Substitutions in a minibinder against a DUF7768 domain-containing protein

A phenylalanine on a strand of the target, a DUF7768 domain-containing protein, marks the middle of the binding site. Other nonpolar side chains lie beside it, and acidic residues on the flanking helices border the patch. The binder is a helical minibinder of 66 residues. All structures and changes in binding described here are computed rather than measured.

Target sequence: MPDNKRTLVYICSPYSGDVAANVKAAREYCRLAVEKGYIPVAPHLLYPQFMDDNNPAERKLGMSFGNALMDRCSEVWVCGDRLSSGMEAEFDRASEKNMTIKFVTEEDRCKNYGRPRIL

Starting binder sequence: MVSAEEVLKAMLGENTDGFTTLVYKNRKKLSKSTIKKLFRLLIKVKKSSSSNTEEYLEELRKILSQ

Modelled complex:
């Protein structure tokens, strides 16, 4: 149907460390994807709300949920100001599956996207 | 063969579309490890307020020789 023309994109960006800042950045990467006509998928904005990242079994399960969602995406966007170990694993998986991978820097995010425009 | 000069030109572009395209075109020639190192350098290049082109080219030649 016409409403499902948009491509699903997996948003790979930092989470651990300064969680508040990383969540804000991840939301802005998702907004950029929306503005570019994609459907963003960001498991690290979802699963920590109700799964305990400090419990090893739940952390492992949450990572498997992210992988399952990535498998439904056409593209992966590797975003941010660094590559964490979790991001490296996601990049490796996307590469092994021959997914389209795009790169987005923090400077790209801050320039023109993820904010209401000013006239 | 992927040249350091071509990669640096893509990294210095207005956005990352050129870099993404170059990596995609060469993905069979570039290891995952190499691509991750290239992205880390891209981040460094984009954060710099001044460009040391020769230093970046030397680093790129090391990364690409792997």
């Amino acid at each position: 149907m016409p409403d499902n023309k948009r491509t699903l994109v997996y948003i790979c960006s930092p989470y651990s460390g300064d969680v508040a800042a990383n969540v804000k950045a991840a939301r802005e990467y998702c907004r950029l994807a929306v503005e570019k006509g994609y459907i963003p998928v960001a498991p690290h904005l979802l699963y920590p709300q109700f799964m305990d990242d400090n419990n090893p079994a739940e952390r492992k399960l949450g990572m498997s949920f992210g992988n399952a969602l990535m498998d439904r995406c056409s593209e992966v966007w590797v975003c941010g100001d660094r590559l964490s170990s979790g991001m490296e694993a996601e990049f490796d998986r996307a590469s092994e599956k021959n997914m389209t991978i795009k790169f987005v820097t923090e400077e790209d995010r801050c320039k023109n996207y993820g904010r209401p425009r000013i006239l | 063969m992927v040249s350091a000069e071509e990669v640096l030109k893509a990294m210095l572009g207005e956005n990352t579309d050129g870099f993404t395209t170059l990596v995609y075109k060469n993905r069979k020639k570039l290891s995952k490890s190499t691509i991750k190192k290239l992205f880390r350098l891209l981040i460094k290049v984009k954060k710099s307020s001044s460009s040391n082109t020769e230093e970046y080219l030397e680093e790129l030649r090391k990364i690409l020789s792997q």

In the starting model, the binder's second helix meets the strand carrying target Phe103, while its third helix covers target Val78, Leu83 and Phe91. Each design is made from, and compared with, the best one so far, called the incumbent. Substituted residues always belong to the binder.

The first design makes Thr16→Ala in the second helix, where threonine rests on target Thr105 and hydrogen-bonds to target Asp108 and the Phe103 backbone. Predicted binding is improved relative to the starting sequence, and this design becomes the incumbent. Alanine makes only a backbone hydrogen bond to Asp108, and binder Lys36 loses its salt bridge to target Glu88. These losses do not explain the gain, though a smaller side chain may sit more easily against the strand.

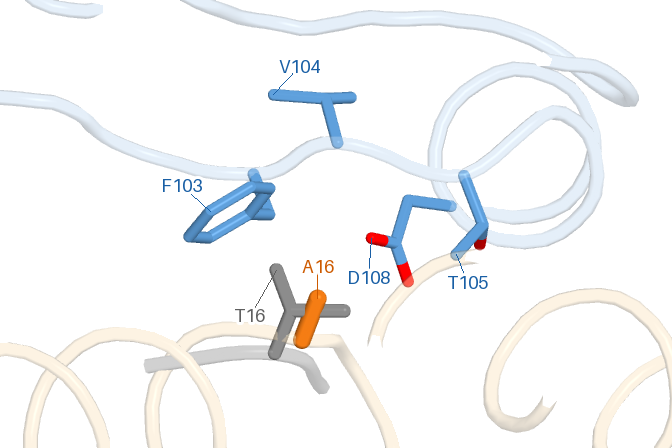
Thr16→Ala beside target Phe103, Thr105 and Asp108, with the old side chain gray, the new one orange and target residues blue. These views use one predicted model apiece and draw its polar contacts as dashes; only those that persist from model to model count as bonds in the text.

The next design combines Glu14→Gln, Thr20→Asp, Arg40→Glu and Lys47→Glu. The Glu14 backbone hydrogen-bonds to target Lys111, Thr20 bonds to the target Phe103 backbone, Arg40 engages target Leu83 and Glu88, and Lys47 is peripheral. The set is predicted to weaken binding greatly, and no reliable complex emerges. Added negative charge plausibly repels the acidic site, but no single substitution can be blamed.

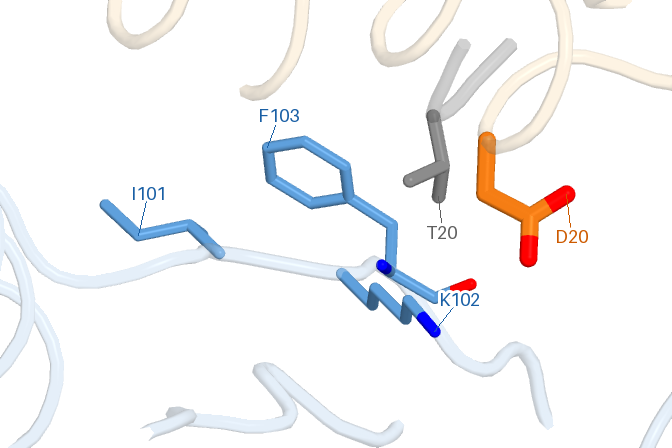
Thr20→Asp beside target Ile101, Lys102 and Phe103.

Tyr24→Trp enlarges a second-helix ring that has no lasting contact with the target. Applied to the incumbent, it yields a binder predicted to be equivalent, and it is not retained. The tryptophan also stays clear of the target, while binder Lys46 loses its contact with target Thr105 at no evident cost.

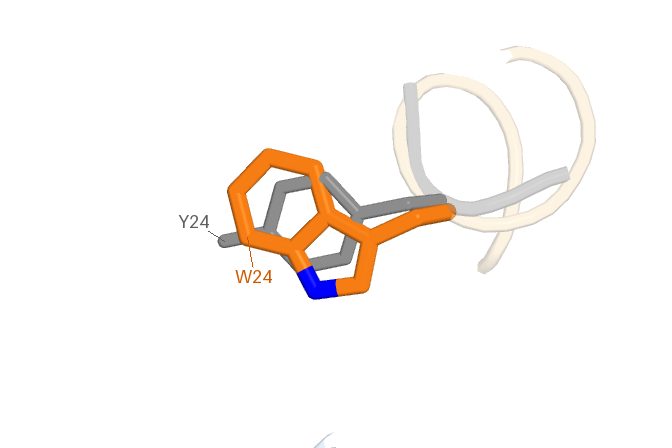
Tyr24→Trp, with no target residue near enough to be drawn.

Ala16→Tyr comes with Lys32→Met, Lys36→Pro and Arg40→Tyr. Ala16 sits by target Asp108, and the basic residues, all in the third helix, pair with target Glu96, Asp92 and Glu88, respectively. The predicted consequence is severely weakened binding, with no dependable placement of the binder. Lost charge pairs, a proline within the helix and crowding at position 16 could each contribute.

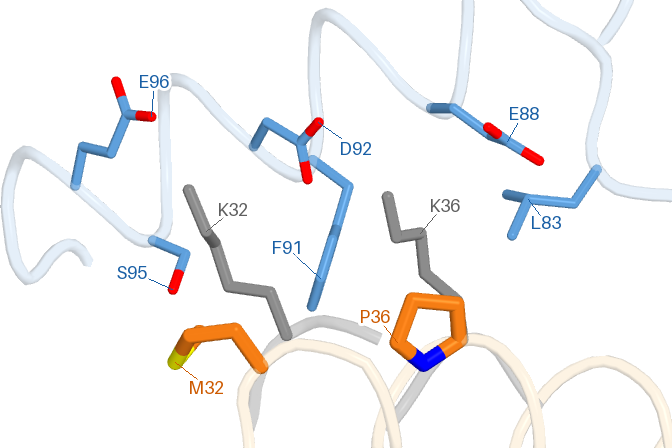
Lys32→Met and Lys36→Pro laid onto the incumbent's pose, near target Glu88, Phe91, Asp92 and Glu96.

Lys36→Glu alone reverses the charge of a residue that lies across target Leu83, Glu88 and Phe91 and forms a salt bridge with target Asp92. Computed binding is much weaker than the incumbent's, and the bound arrangement becomes uncertain. The likely cause is repulsion, since a carboxylate now faces Glu88 and Asp92.

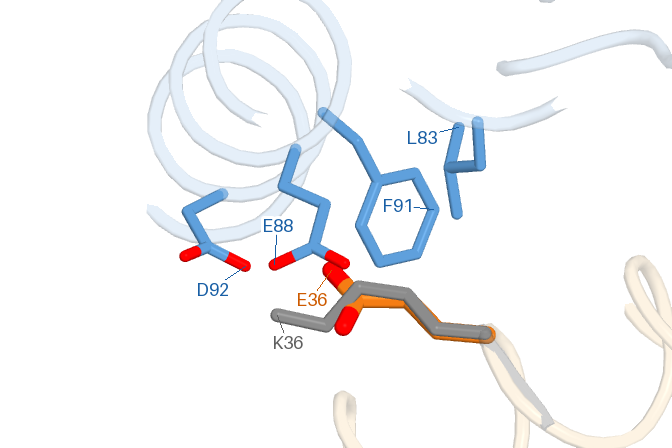
Lys36→Glu laid onto the incumbent's pose, among target Leu83, Glu88, Phe91 and Asp92.

Another design joins Glu14→Arg and Asn15→Asp, in the loop near target Lys111 and Asp108, with Leu42→Glu and Lys46→Leu. Leu42 and Lys46 both lean on target Thr105, and the lysine also reaches target Glu107. Together the substitutions are expected to weaken binding sharply. New contacts cannot be assigned with confidence, but adding an acid and removing a lysine probably suits this acidic end of the site poorly.

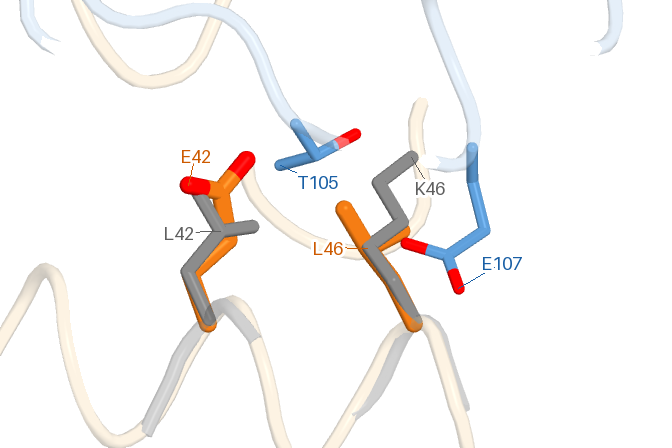
Lys46→Leu and Leu42→Glu laid onto the incumbent's pose, beside target Thr105 and Glu107.

Lys32→Pro replaces a side chain that contacts target Phe91, Asp92 and Ser95 and pairs with target Glu96. It yields a binder modelled as about equal to the incumbent, which stays. Proline touches only Ser95, so the salt bridge appears dispensable. The position lies near the start of the third helix, where proline's lack of an amide hydrogen usually matters least.

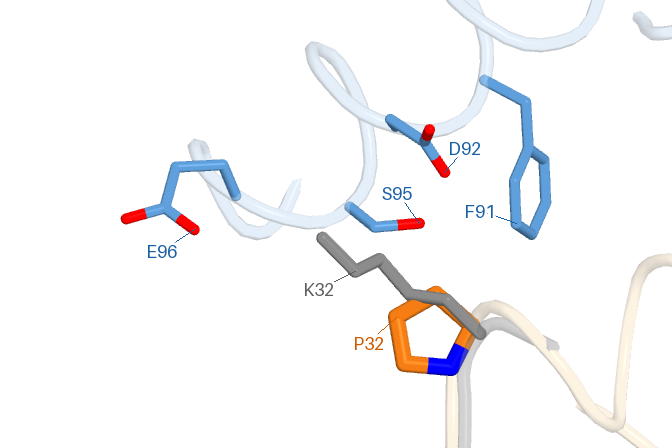
Lys32→Pro beside target Phe91, Asp92, Ser95 and Glu96.

Asn15→Thr alters a loop residue that only grazes target Asp108. The computed consequence is preserved binding, and the incumbent stands. Threonine makes the same marginal contact, which suggests that neither side chain contributes much.

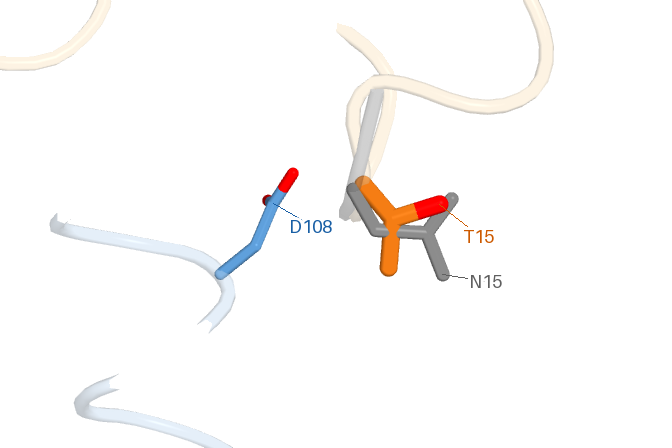
Asn15→Thr beside target Asp108.

Ser65→Ala falls in the fourth helix, where the serine has no regular partner on the target. Predicted binding is essentially unchanged relative to the incumbent, and serine is kept. Alanine is equally uninvolved, as is reasonable for a position outside the interface.

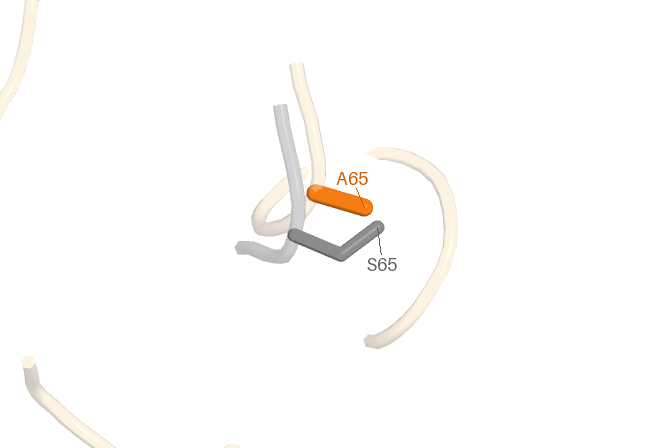
Ser65→Ala, with no target residue close enough to appear.

Glu14→Asp shortens the loop residue whose backbone hydrogen-bonds to target Lys111. The substitution has no appreciable effect on modelled binding and is not carried forward. Aspartate keeps both the bond and the negative charge, so side-chain length seems unimportant here.

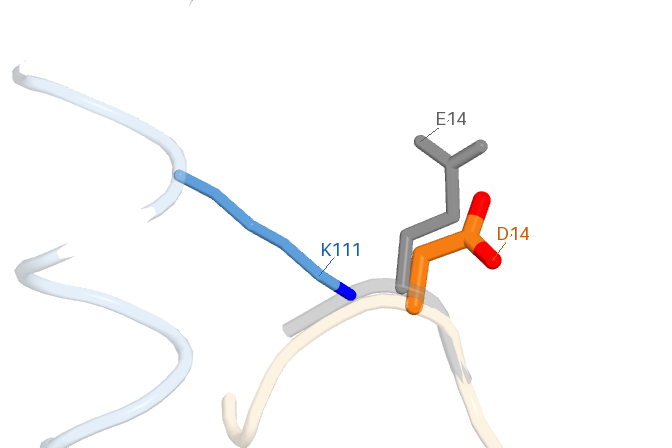
Glu14→Asp beside target Lys111.

Asn15→Arg, Phe19→Gln, Phe39→Met and Lys46→Gln are made together. Phe19 lies against target Phe103, and Phe39 nests among target Val78, Leu83 and Phe103, while Asn15 and Lys46 sit by target Asp108 and Glu107, respectively. The combination yields a far looser binder by prediction, with no trustworthy docked structure. Loss of both aromatic rings from the nonpolar center is the likeliest cause, although neither change is isolated.

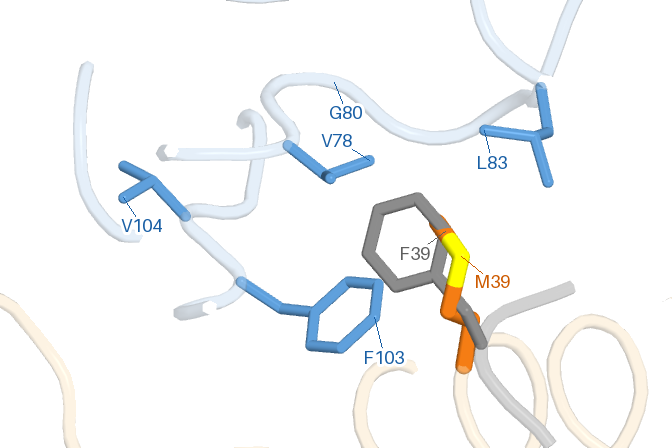
Phe39→Met among target Val78, Leu83 and Phe103.

A further design carries Ala16→Val, Phe19→Leu, Val23→Trp and Lys36→Leu. In the incumbent, Ala16 bonds to target Asp108, Phe19 and Val23 cover target Phe103, and Lys36 pairs with target Asp92. The expected consequence is greatly weakened binding. Val16 loses its hold, Leu19 scarcely reaches Phe103, Trp23 still meets that ring, and Leu36 retains only target Phe91. Binder Glu14 and Lys32 also lose contacts. New salt bridges from binder Asp17 to target Lys102 and from binder Lys46 to target Asp108 apparently cannot compensate.

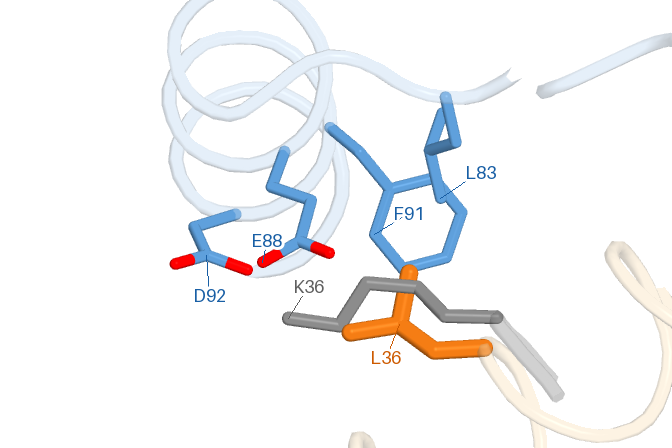
Lys36→Leu among target Leu83, Glu88, Phe91 and Asp92.

Phe19→Asn, Thr20→Val, Ile35→Met and Leu42→Phe follow. The first three positions surround target Phe103, and Leu42 rests on target Thr105. Predicted binding falls far below the incumbent's. The binder shifts, bringing Met35 against target Phe91 and Ile101 and Phe42 against Phe103 and Thr105. The second helix largely releases Phe103, and the backbone bonds to target Asp108 and Lys111 disappear. Losing the Phe19 ring and the Thr20 hydroxyl may be what unseats this helix.

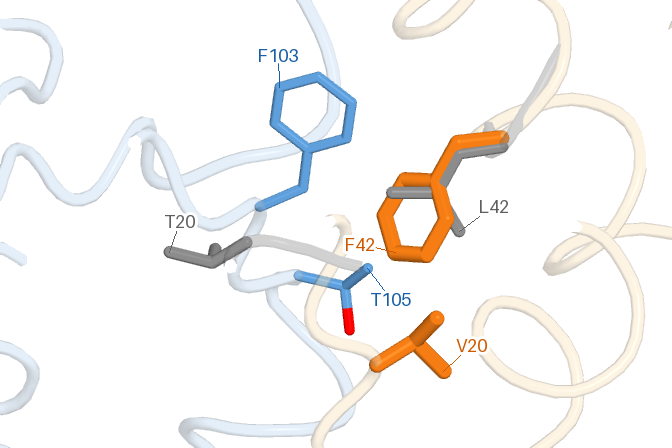
Thr20→Val and Leu42→Phe near target Phe103 and Thr105, with the incumbent laid onto the new pose.

Phe39→Tyr adds a hydroxyl to the ring that sits among target Val78, Leu83 and Phe103. The substitution is predicted to weaken binding. Tyrosine keeps those contacts and gains a hydrogen bond to the target Gly80 backbone, and binder Lys36 regains its salt bridge with target Glu88, so the contacts do not account for the loss. Burying a hydroxyl in this nonpolar pocket may cost more than the new bond repays.

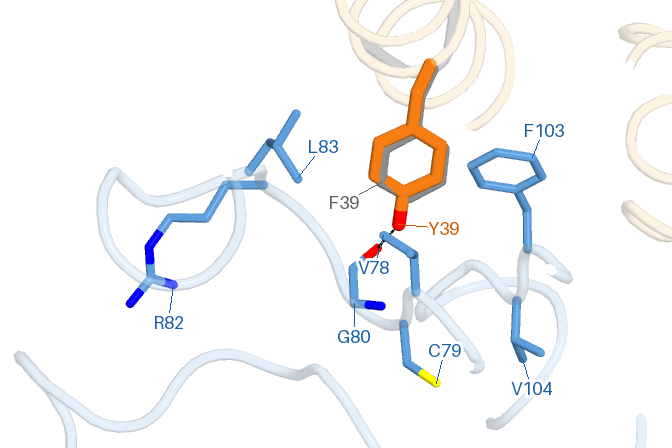
Phe39→Tyr among target Val78, Gly80, Leu83 and Phe103.

Met1→Ser, Asn15→Thr, Ala16→Ser and Arg61→Lys make up the next design. Met1 and Arg61 lie outside the interface, Asn15 brushes target Asp108, and Ala16 bonds to it through the backbone. The set yields a binder computed to be on a par with the incumbent, which remains. Ser16 keeps the backbone bond and adds a side-chain bond to Asp108 without evident benefit. Small size may matter more than hydrogen bonding at this position.

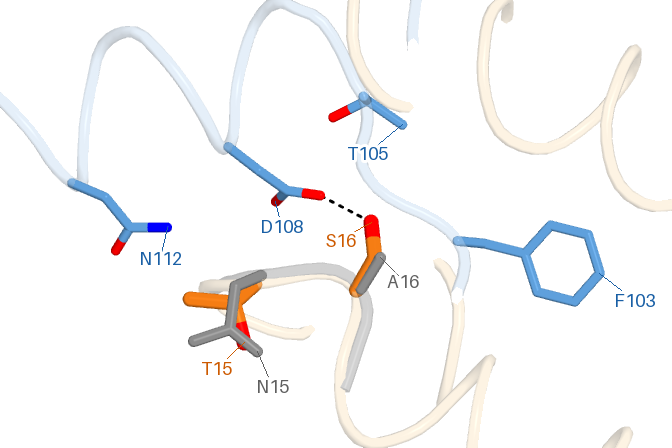
Ala16→Ser and Asn15→Thr near target Phe103, Thr105, Asp108 and Asn112.

Ala16→His accompanies Lys36→Tyr, Arg40→Ile and Lys46→Ile. The original residues meet target Asp108, Asp92, Glu88 and Glu107, in that order. The modelled consequence is much weaker binding, and the binder's position is left unresolved. Stripping positive charge from the third helix probably removes its attraction to the acidic border, and histidine may be too bulky at position 16.

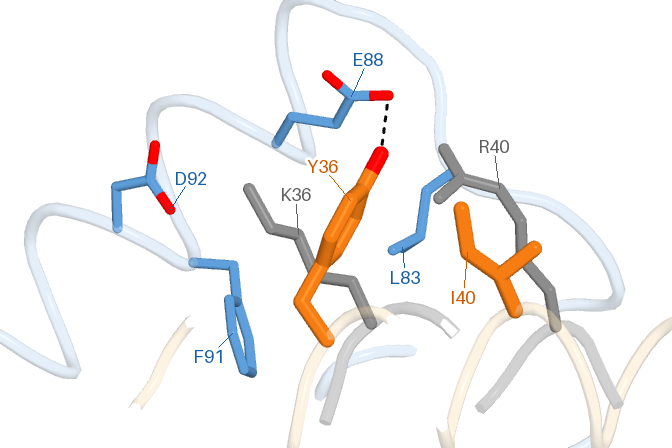
Lys36→Tyr and Arg40→Ile near target Leu83, Glu88, Phe91 and Asp92.

Ala16→Asp, Val23→Arg, Phe39→Tyr and Leu42→Arg replace nonpolar residues facing target Asp108, Phe103, the Val78 pocket and Thr105, respectively. Predicted binding is greatly reduced relative to the incumbent, and no credible complex results. Tyr39 is already unfavorable alone. An aspartate next to Asp108 and arginines in place of nonpolar packing plausibly add to the penalty.

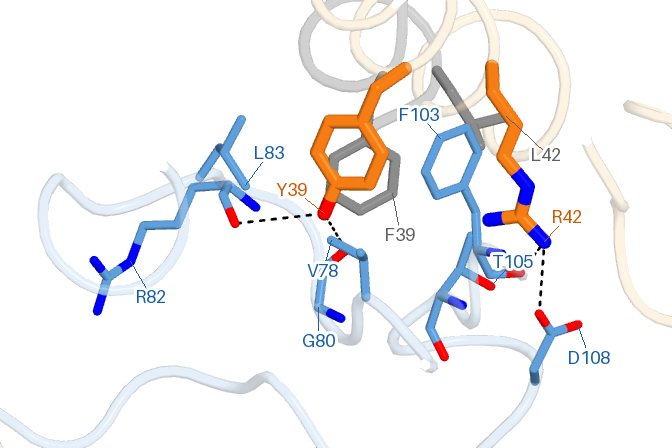
Phe39→Tyr and Leu42→Arg near target Val78, Leu83, Phe103 and Thr105.

Asn15→Thr, Thr20→Ser, Thr21→Glu and Tyr24→Trp are combined in and just before the second helix. Thr20 contacts target Lys102 and bonds to the target Phe103 backbone, Asn15 skims target Asp108, and the other two have no stable partners. The set is predicted to improve binding, and all four substitutions pass into the new incumbent. Ser20 preserves the threonine's contacts, Thr15 stays marginal, Glu21 remains free, and Trp24 now lies on target Met99 and Thr100. Binder Asp17 gains a salt bridge to target Lys36, while the binder's own Lys36 again pairs with target Glu88. Thr15 and Trp24 are each neutral alone, so the gain appears to need Ser20, Glu21 or some combination. The smaller serine may let the helix settle and bring the tryptophan within reach.

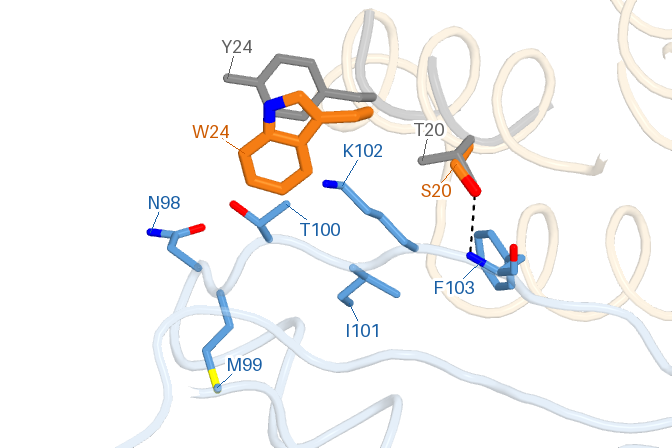
Thr20→Ser and Tyr24→Trp along target Met99, Thr100, Lys102 and Phe103.

Glu14→Thr, Asp17→Glu, Lys36→Glu and Lys46→Phe are then made on this incumbent. Glu14 bonds to target Lys111, Asp17 pairs with target Lys36, binder Lys36 bridges target Glu88 and Asp92, and Lys46 rests on target Thr105 and Glu107. The substitutions yield a binder predicted to be far looser, with no well-defined bound position. Lys36→Glu alone is similarly damaging in the earlier incumbent, so repulsion there could suffice.

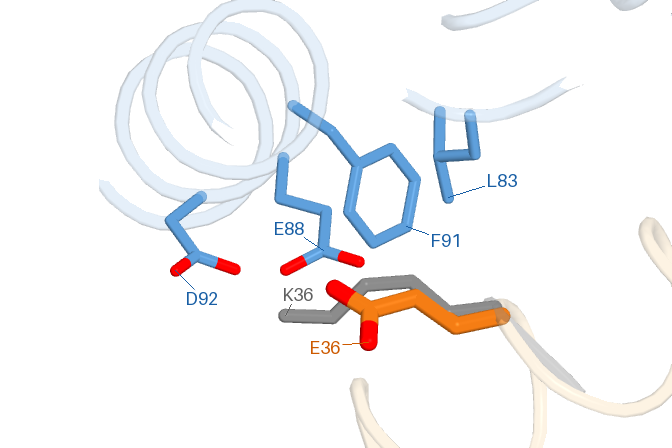
Lys36→Glu among target Leu83, Glu88, Phe91 and Asp92.

The best design overall carries Asn15→Thr, Thr16→Ala, Thr20→Ser, Thr21→Glu and Tyr24→Trp. It is predicted to bind far better than the starting sequence, and its interface is modelled with confidence.

Final binder sequence: MVSAEEVLKAMLGETADGFSELVWKNRKKLSKSTIKKLFRLLIKVKKSSSSNTEEYLEELRKILSQ

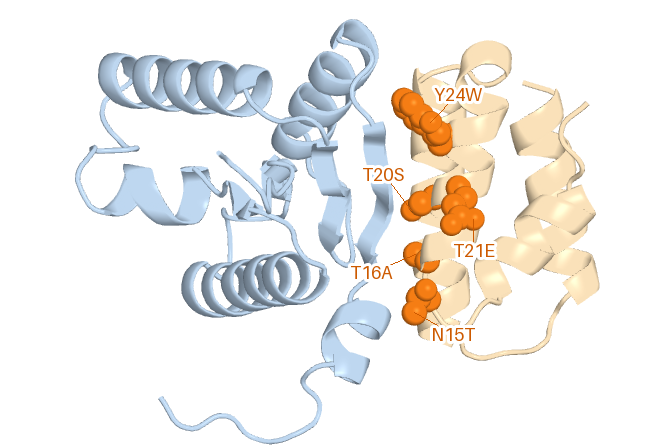
The final complex, with the target pale blue, the binder pale orange and side chains that differ from the start as orange spheres.

The predictions favor a nonpolar center, with binder Phe19, Val23, Ile35 and Phe39 around target Phe103 and binder Leu42 on target Thr105. Position 39 does better with phenylalanine than with tyrosine, while support for the others comes only from contacts and combined substitutions. Along the target strand, the favored binder has a small residue at 16, alanine or serine, and a small hydroxyl-bearing residue at 20 to bond to the backbone. Tryptophan at 24 extends the interface when accompanied by the neighboring substitutions, and binder Asp17 can then pair with target Lys36.

Toward target Glu88 and Asp92, the predictions favor positive charge, most clearly at binder Lys36 and probably at Arg40. Binder positions 14, 15 and 65 tolerate mild changes, and position 32 accepts even proline. The changes to avoid are an acid at 36, a hydroxyl on the ring at 39 and, on less direct evidence, bulk at 16, polar residues in the nonpolar center and broad loss of positive charge from the third helix.